# Nanobody substitutions against a Prevotella DUF3244 protein

The target is a DUF3244 domain-containing protein from Prevotella sp. P3-122.

Target sequence: MDIYLHFDRTFTELGGVVRTPPAPISVTQSDHVFTFAEYLAGETIEVVSDDTIVYTSIIGEDGTVVVPDDLTGDFTLVLYVGDKMYSAEVEL

Starting nanobody, numbered sequentially: QVQLQESGGGLVQAGGSLRLSCAASGTISVFNPMGWYRQAPGKQREWVAGIAYNGRAFYADFVKGRFTISRDNAKNTVFLQMNSLKPEDTAVYYCNRIPTASEADLGPWGKGTQVTVSS

The two are predicted to dock like this:
Amino acid sequence: MDIYLHFDRTFTELGGVVRTPPAPISVTQSDHVFTFAEYLAGETIEVVSDDTIVYTSIIGEDGTVVVPDDLTGDFTLVLYVGDKMYSAEVEL
Amino acid sequence: QVQLQESGGGLVQAGGSLRLSCAASGTISVFNPMGWYRQAPGKQREWVAGIAYNGRAFYADFVKGRFTISRDNAKNTVFLQMNSLKPEDTAVYYCNRIPTASEADLGPWGKGTQVTVSS
């Protein structure tokens, strides 16, 4: 299933001229396995419930992240790429 | 809304150090990351540093390793350690959240804390 992480914010920006937001980042979800493009290897992901980080990991060299099986329900998946934050709602 | 109180400013000589504090009365979270901003007289407010909830820090180019942003989750407090201060760093310093792509303006702002660096 394709999930689209939408641009949330840039950390290095105070208001003013807003450029077109970066395109969403496509991720494939299969159960608890998320597959990112390999250029994202080493970037940080967080699984968030009720504003609390319940899991964090680094994207593997093959682009994969495996979220623990005991995390079930609705979460927000957060990805950091450079100074940018992306997010999407996901079901586990 | 988070209420913000800046403190720790003062008068220092060039090359000196100051540590700024930002007390937040609301919830700091993954979706409410914090930053430091500054405004010199007659200039627009500019971003200085930002910190994600997980502690990942970001700095404006002019910082050049002189400042360190940090946070204390237990105290809902954000800090800016400023070393090797220059006269050009003279400004009122403010903390606030980092705006999302959909936010037009940050508000309200705190009173800020004055930093004055003498040559």

All structures and binding effects here are computed, not measured.

## P33→G + I98→L

Problem: With the starting nanobody as the reference, what do these CDR1 and CDR3 substitutions do?

Solution: Predicted affinity is far lower, and the candidate has no reliable pose. Both original residues rest against target R9 and F11, and I98 hydrogen-bonds to R9 through its backbone. Glycine may loosen the loop, while leucine's different branching may spoil the fit.

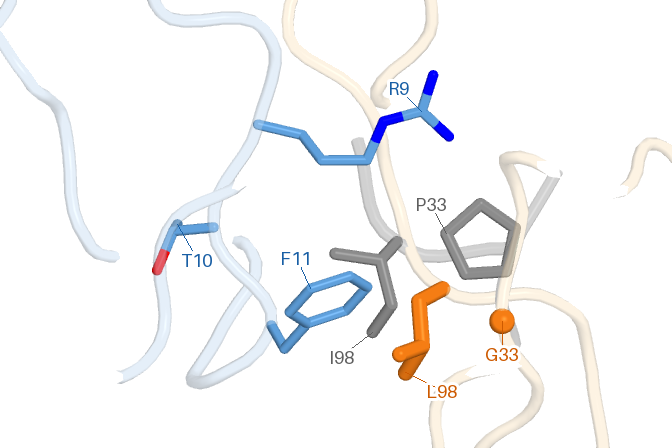
P33→G + I98→L beside target R9 and F11, with old side chains gray, new ones orange and target residues blue. Here and below, any dashes link polar atoms that lie close in one sampled model; the discussion ignores those that don't recur across predictions.

## S29→K + T100→V + A101→H

Problem: How do lysine in CDR1 and valine and histidine in CDR3 fare?

Solution: The modelled interface deteriorates sharply, leaving placement uncertain. In the reference, S29 meets target D51, T100 grazes D8 and R9, and A101 touches F7 while pairing backbones with D8. Histidine may disturb that pairing; lysine's potential attraction to D51 brings no rescue.

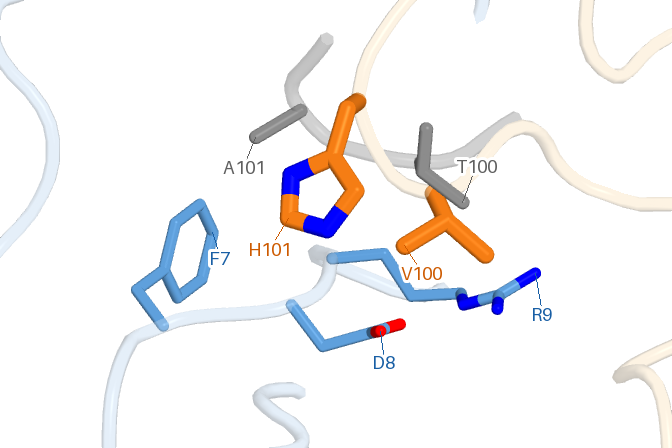
T100→V + A101→H overlaid on the reference pose, near target F7, D8 and R9.

## A52→W + P99→W

Problem: What follows from placing tryptophan in both CDR2 and CDR3?

Solution: This is a much poorer predicted binder, without a dependable pose. A52 nestles against target F11 and Y80, where a double ring probably lacks room. P99 only brushes target R9 and E13, but its rigidity may shape CDR3.

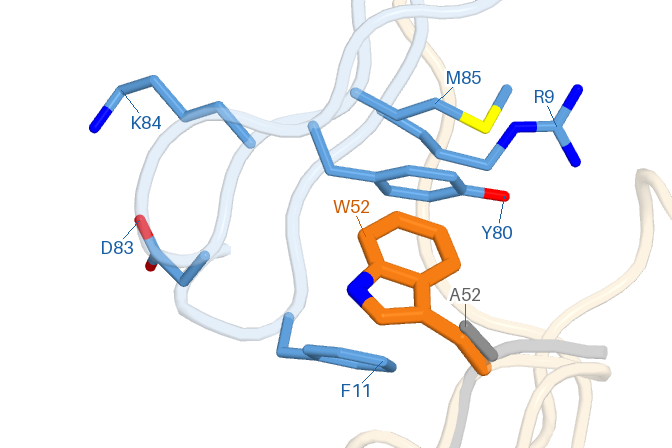
A52→W among target F11, Y80 and M85.

## F31→D + P33→V + L106→I

Problem: How does CDR1 aspartate and valine, with CDR3 isoleucine, compare with the reference?

Solution: The candidate is far inferior by the score, and its position is unresolved. F31 covers target V48, T76, V78 and M85, a largely nonpolar patch likely to suit a charged aspartate badly. The proline beside target R9 and F11 also goes, whereas L106 scarcely reaches target L14.

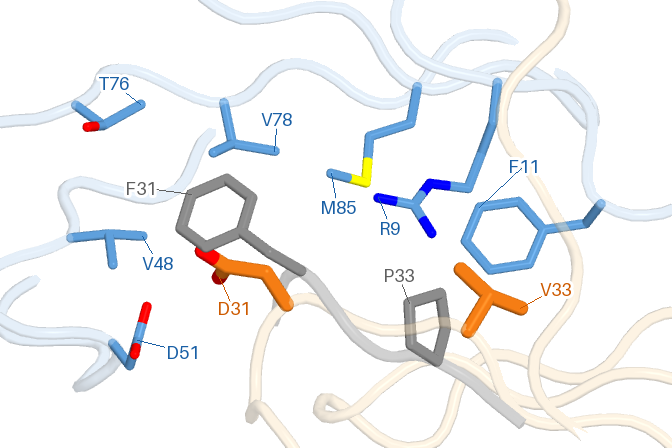
F31→D + P33→V overlaid on the reference pose, near target R9, F11, V78 and M85.

## P33→Q + N54→W + P99→Y

Problem: What happens with a substitution in each CDR?

Solution: The set is predicted to diminish binding greatly, and no clear pose emerges. N54 hydrogen-bonds to target E46, a bond that bulky tryptophan may struggle to reproduce. Replacing both prolines could also relax the loops facing target R9.

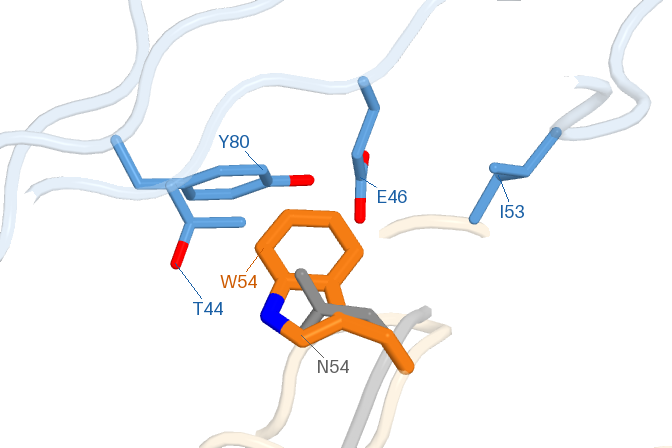
N54→W overlaid on the reference pose, near target E46, I53 and Y80.

## V30→I + P33→I

Problem: How does CDR1 respond to a pair of isoleucines?

Solution: Predicted affinity is much lower, with no trustworthy placement. V30 lies against target V48 and I53, which isoleucine should suit chemically. Suspicion falls on P33, again replaced, though the effects cannot be separated.

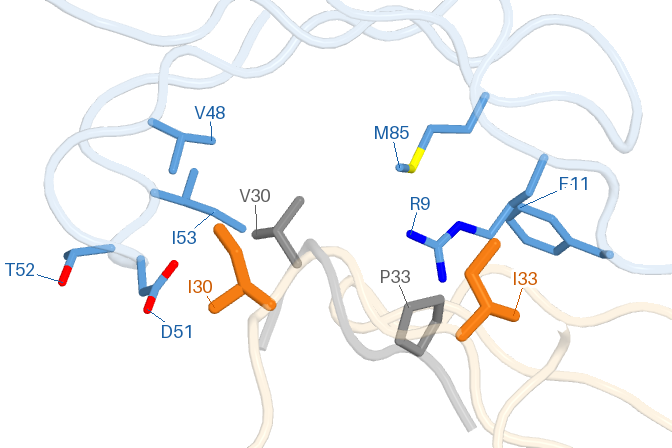
V30→I + P33→I beside target R9, F11, V48 and I53.

## V30→Y + T100→D + A101→V

Problem: What do tyrosine in CDR1 and aspartate and valine in CDR3 bring?

Solution: The modelled interface improves, and this candidate becomes the reference. Y30 keeps valine's contacts with target V48 and I53 and adds D51 and V78. Its hydroxyl hydrogen-bonds to target E46 and Y80, and its backbone to D51. Tyrosine seems well suited to this nonpolar patch with a polar rim.

D100 settles against the oppositely charged target R9. V101 retains the F7 contact and D8 backbone pairing, and reaches target P21. Binder S29, F31 and Y53 loosen from target D51, V48 and I53, respectively. The gain belongs to the substitutions jointly.

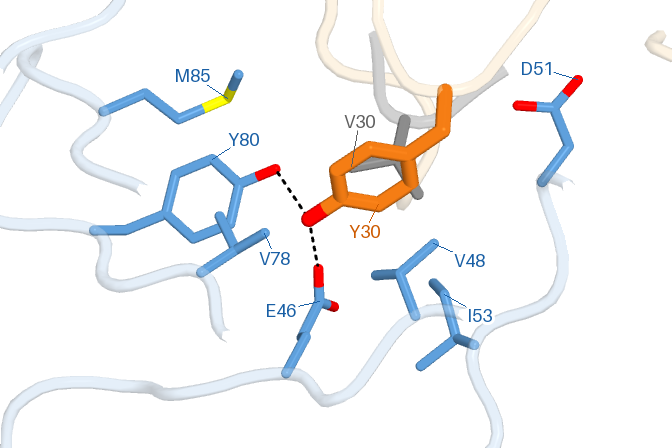
V30→Y among target E46, V48, D51, I53, V78 and Y80.

## S29→Y + N54→Y + V101→K

Problem: What is the effect of tyrosines in CDR1 and CDR2 plus lysine in CDR3?

Solution: The result is a far poorer predicted binder whose pose is uncertain. S29 hardly touches target D51, but N54 bonds to E46, and V101 contacts F7 and P21. Losing the compact amide or putting charge beside those nonpolar rings could be responsible.

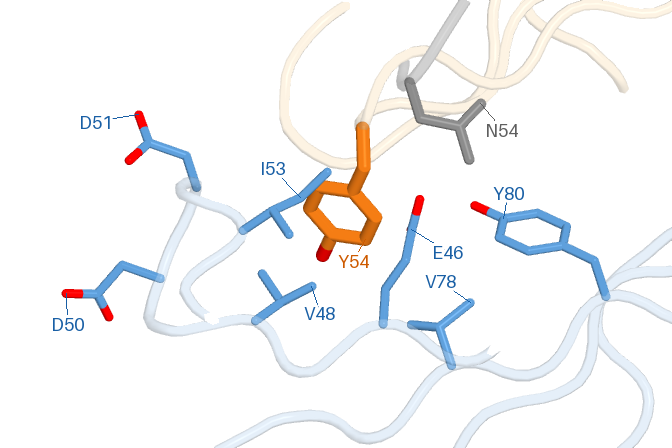
N54→Y near target E46, I53 and Y80.

## P33→R + R56→K + V101→L

Problem: How does arginine in CDR1 combine with lysine in CDR2 and leucine in CDR3?

Solution: The modelled interface deteriorates severely, with no credible pose. Arginine may crowd target F11 and repel R9, proline's former partners. R56, now against target Y80, and V101, against F7, change more conservatively but could contribute.

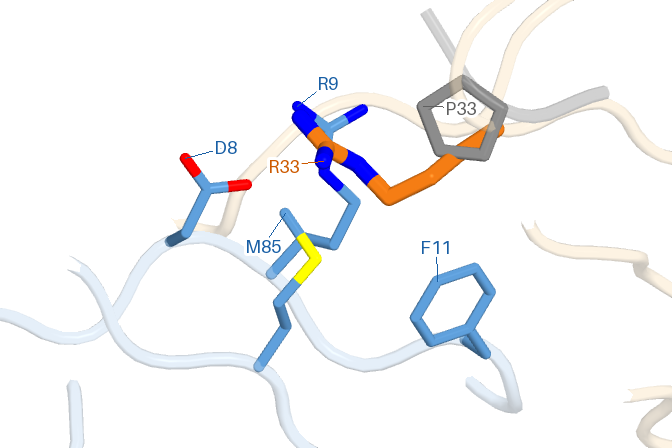
P33→R overlaid on the reference pose, near target R9 and F11.

## S29→G + R56→Y + F58→Y

Problem: What results from glycine in CDR1 and a pair of tyrosines in CDR2?

Solution: Together they are predicted to boost binding, and all carry forward into the reference. Y56 keeps arginine's contact with target Y80 and adds contact and a hydrogen bond with T44, plausibly the main benefit. Y58 meets target F11 and D83 as phenylalanine does, and G29, like serine, only skims D51. Binder Y53 regains target I53.

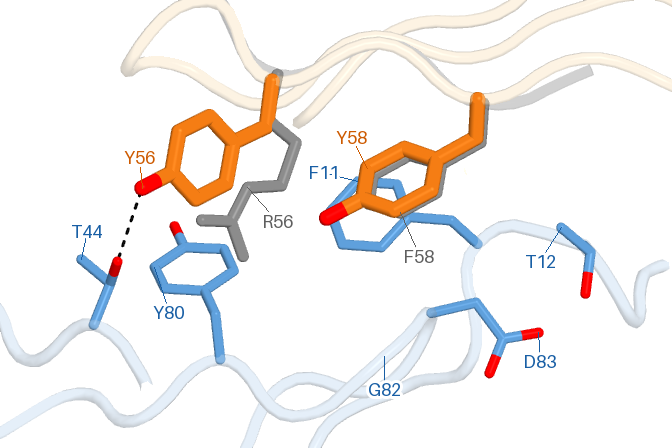
R56→Y + F58→Y beside target F11, T44, Y80 and D83.

## N32→W + N54→W + I98→M

Problem: Where do tryptophans in CDR1 and CDR2, with methionine in CDR3, leave the design?

Solution: It is markedly inferior by the score and cannot be placed reliably. N32 has little contact with target R9, but N54's bond to E46 is again at risk. Flexible methionine may also fit target R9 and F11 less snugly than isoleucine.

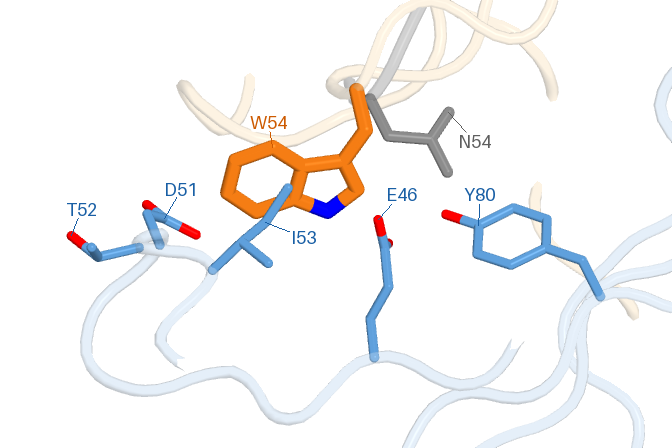
N54→W overlaid on the reference pose, near target E46, I53 and Y80.

## G29→A + Y30→F + F31→M

Problem: What do these neighboring CDR1 substitutions do?

Solution: Predicted affinity is far lower, and the pose is unresolved. Phenylalanine lacks the hydroxyl that links Y30 to target E46 and Y80, while methionine removes the ring covering T76, V78 and M85. Either loss could matter, as could restricting the backbone at 29.

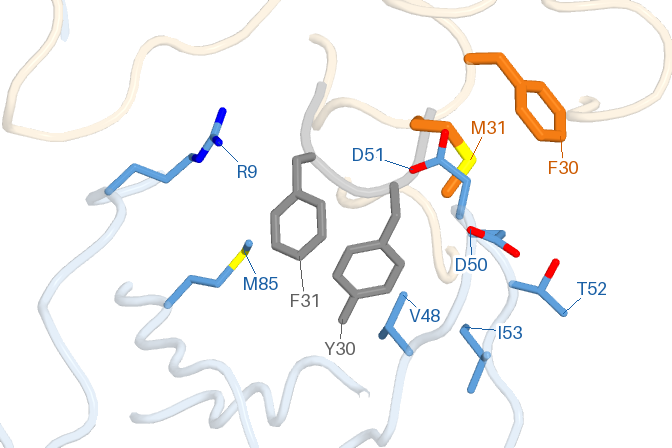
Y30→F + F31→M overlaid on the reference pose, near target V48, D51, I53 and M85.

## G29→R + A52→W + D100→Q

Problem: How do arginine, tryptophan and glutamine fare across the CDRs?

Solution: They are predicted to diminish binding heavily, leaving no convincing pose. Tryptophan again replaces the alanine against target F11 and Y80, suggesting crowding. The roles of arginine near target D51 and glutamine near R9 remain unclear.

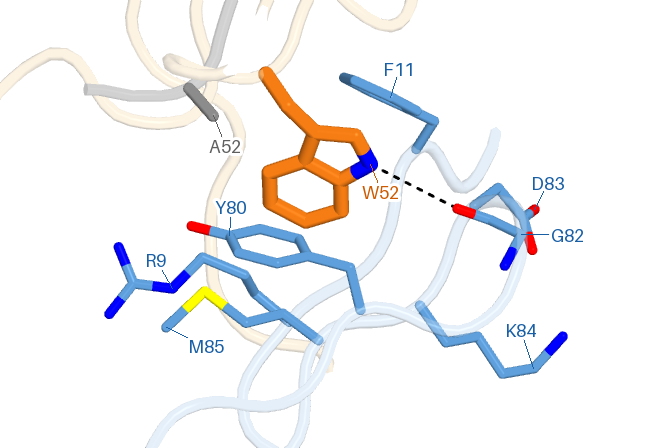
A52→W among target F11, Y80 and D83.

## P99→Y + D100→T

Problem: What happens when these adjacent CDR3 residues change?

Solution: The candidate is a much poorer predicted binder, with uncertain placement. D100 contacts target R9, but threonine is compatible with the starting pose. That points toward P99, whose faint contacts with target R9 and G15 suggest a role in loop shape instead.

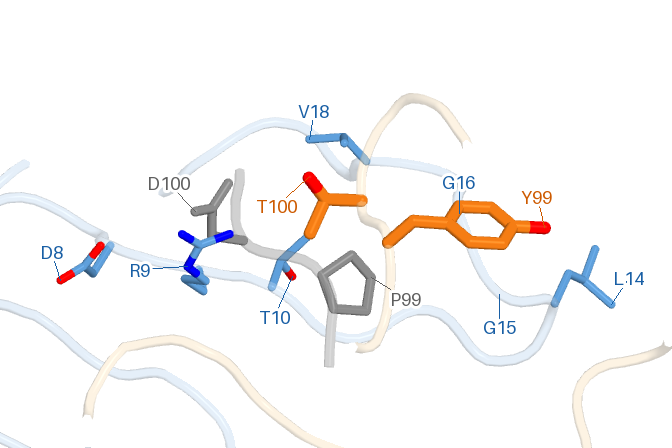
P99→Y + D100→T near target D8, R9 and G15.

## F31→W + P33→T + V101→Y

Problem: How do CDR1 tryptophan and threonine combine with CDR3 tyrosine?

Solution: The modelled interface deteriorates greatly, and no firm pose remains. Larger rings may overfill F31's site on target T76, V78 and M85, or V101's beside F7. Losing P33 against target R9 and F11 is another possible cause.

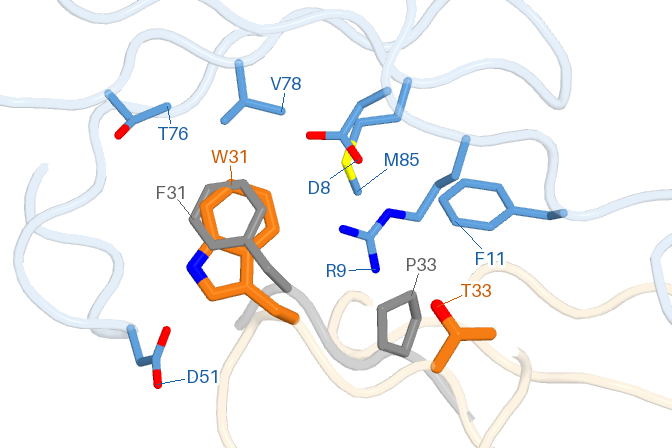
F31→W + P33→T beside target R9, F11, V78 and M85.

## G29→A + D100→E

Problem: What comes of adding a carbon to one residue each in CDR1 and CDR3?

Solution: Predicted affinity is much lower, without a reliable pose. G29 only grazes target D51, and glutamate preserves the negative charge beside R9. The contacts do not explain so large a drop.

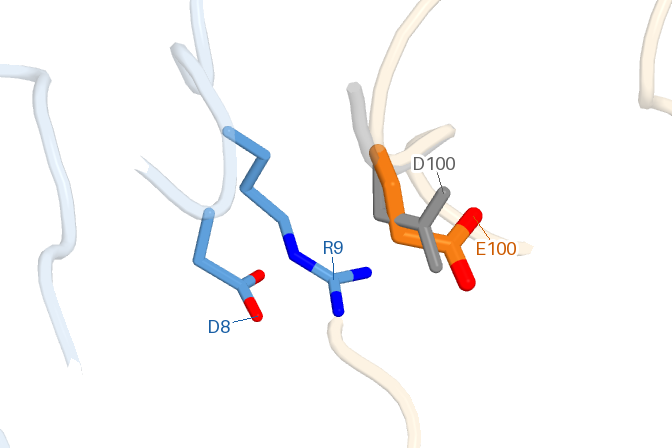
D100→E overlaid on the reference pose, near target D8 and R9.

## D100→H + A104→I

Problem: What do histidine and isoleucine do in CDR3?

Solution: The candidate is superior by the score and becomes the reference. H100 touches target D8 as well as R9, so a negative charge appears unnecessary here. I104 makes no lasting target contact, where alanine brushes G16 and V17. Binder Y30 gains target M85, and V101 sits closer against D8. Histidine's broader contact may help, but its effect is not isolated.

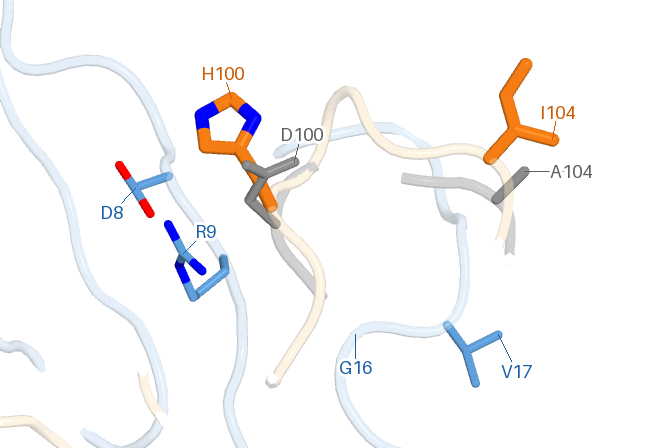
D100→H + A104→I near target D8, R9, G16 and V17.

## What the target asks of a binder

The best design carries S29→G + V30→Y + R56→Y + F58→Y + T100→H + A101→V + A104→I. It is a far better predicted binder than the start, with a confidently modelled interface.

Final sequence: QVQLQESGGGLVQAGGSLRLSCAASGTIGYFNPMGWYRQAPGKQREWVAGIAYNGYAYYADFVKGRFTISRDNAKNTVFLQMNSLKPEDTAVYYCNRIPHVSEIDLGPWGKGTQVTVSS

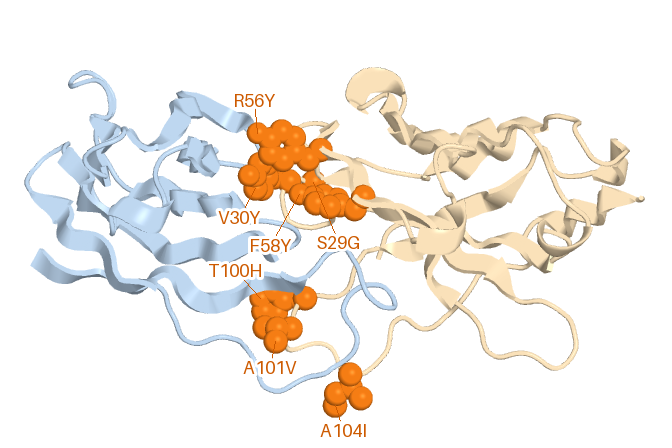
The final complex, target pale blue and binder pale orange, with side chains that differ from the start as orange spheres.

The predictions favor aromatic rings on the target's exposed sheet: Y30 over V48, I53 and V78, and F31 over T76, V78 and M85. At the rim they favor hydrogen bonds, from binder Y30 and N54 to target E46, Y53 to the D51 backbone, and Y56 to T44.

Around target R9 and F11, they favor compact P33, A52 and I98, flanked by aromatic W47 and Y58. In CDR3, they favor P99 against target G15 and G16, histidine at 100, and a small nonpolar residue at 101 that keeps the backbone pairing with target D8.

They disfavor replacing P33, P99, F31 or I98, and adding bulk at 29, 52 or 54 or anything larger than valine at 101. Every candidate combines substitutions, so these single-position preferences remain inferences.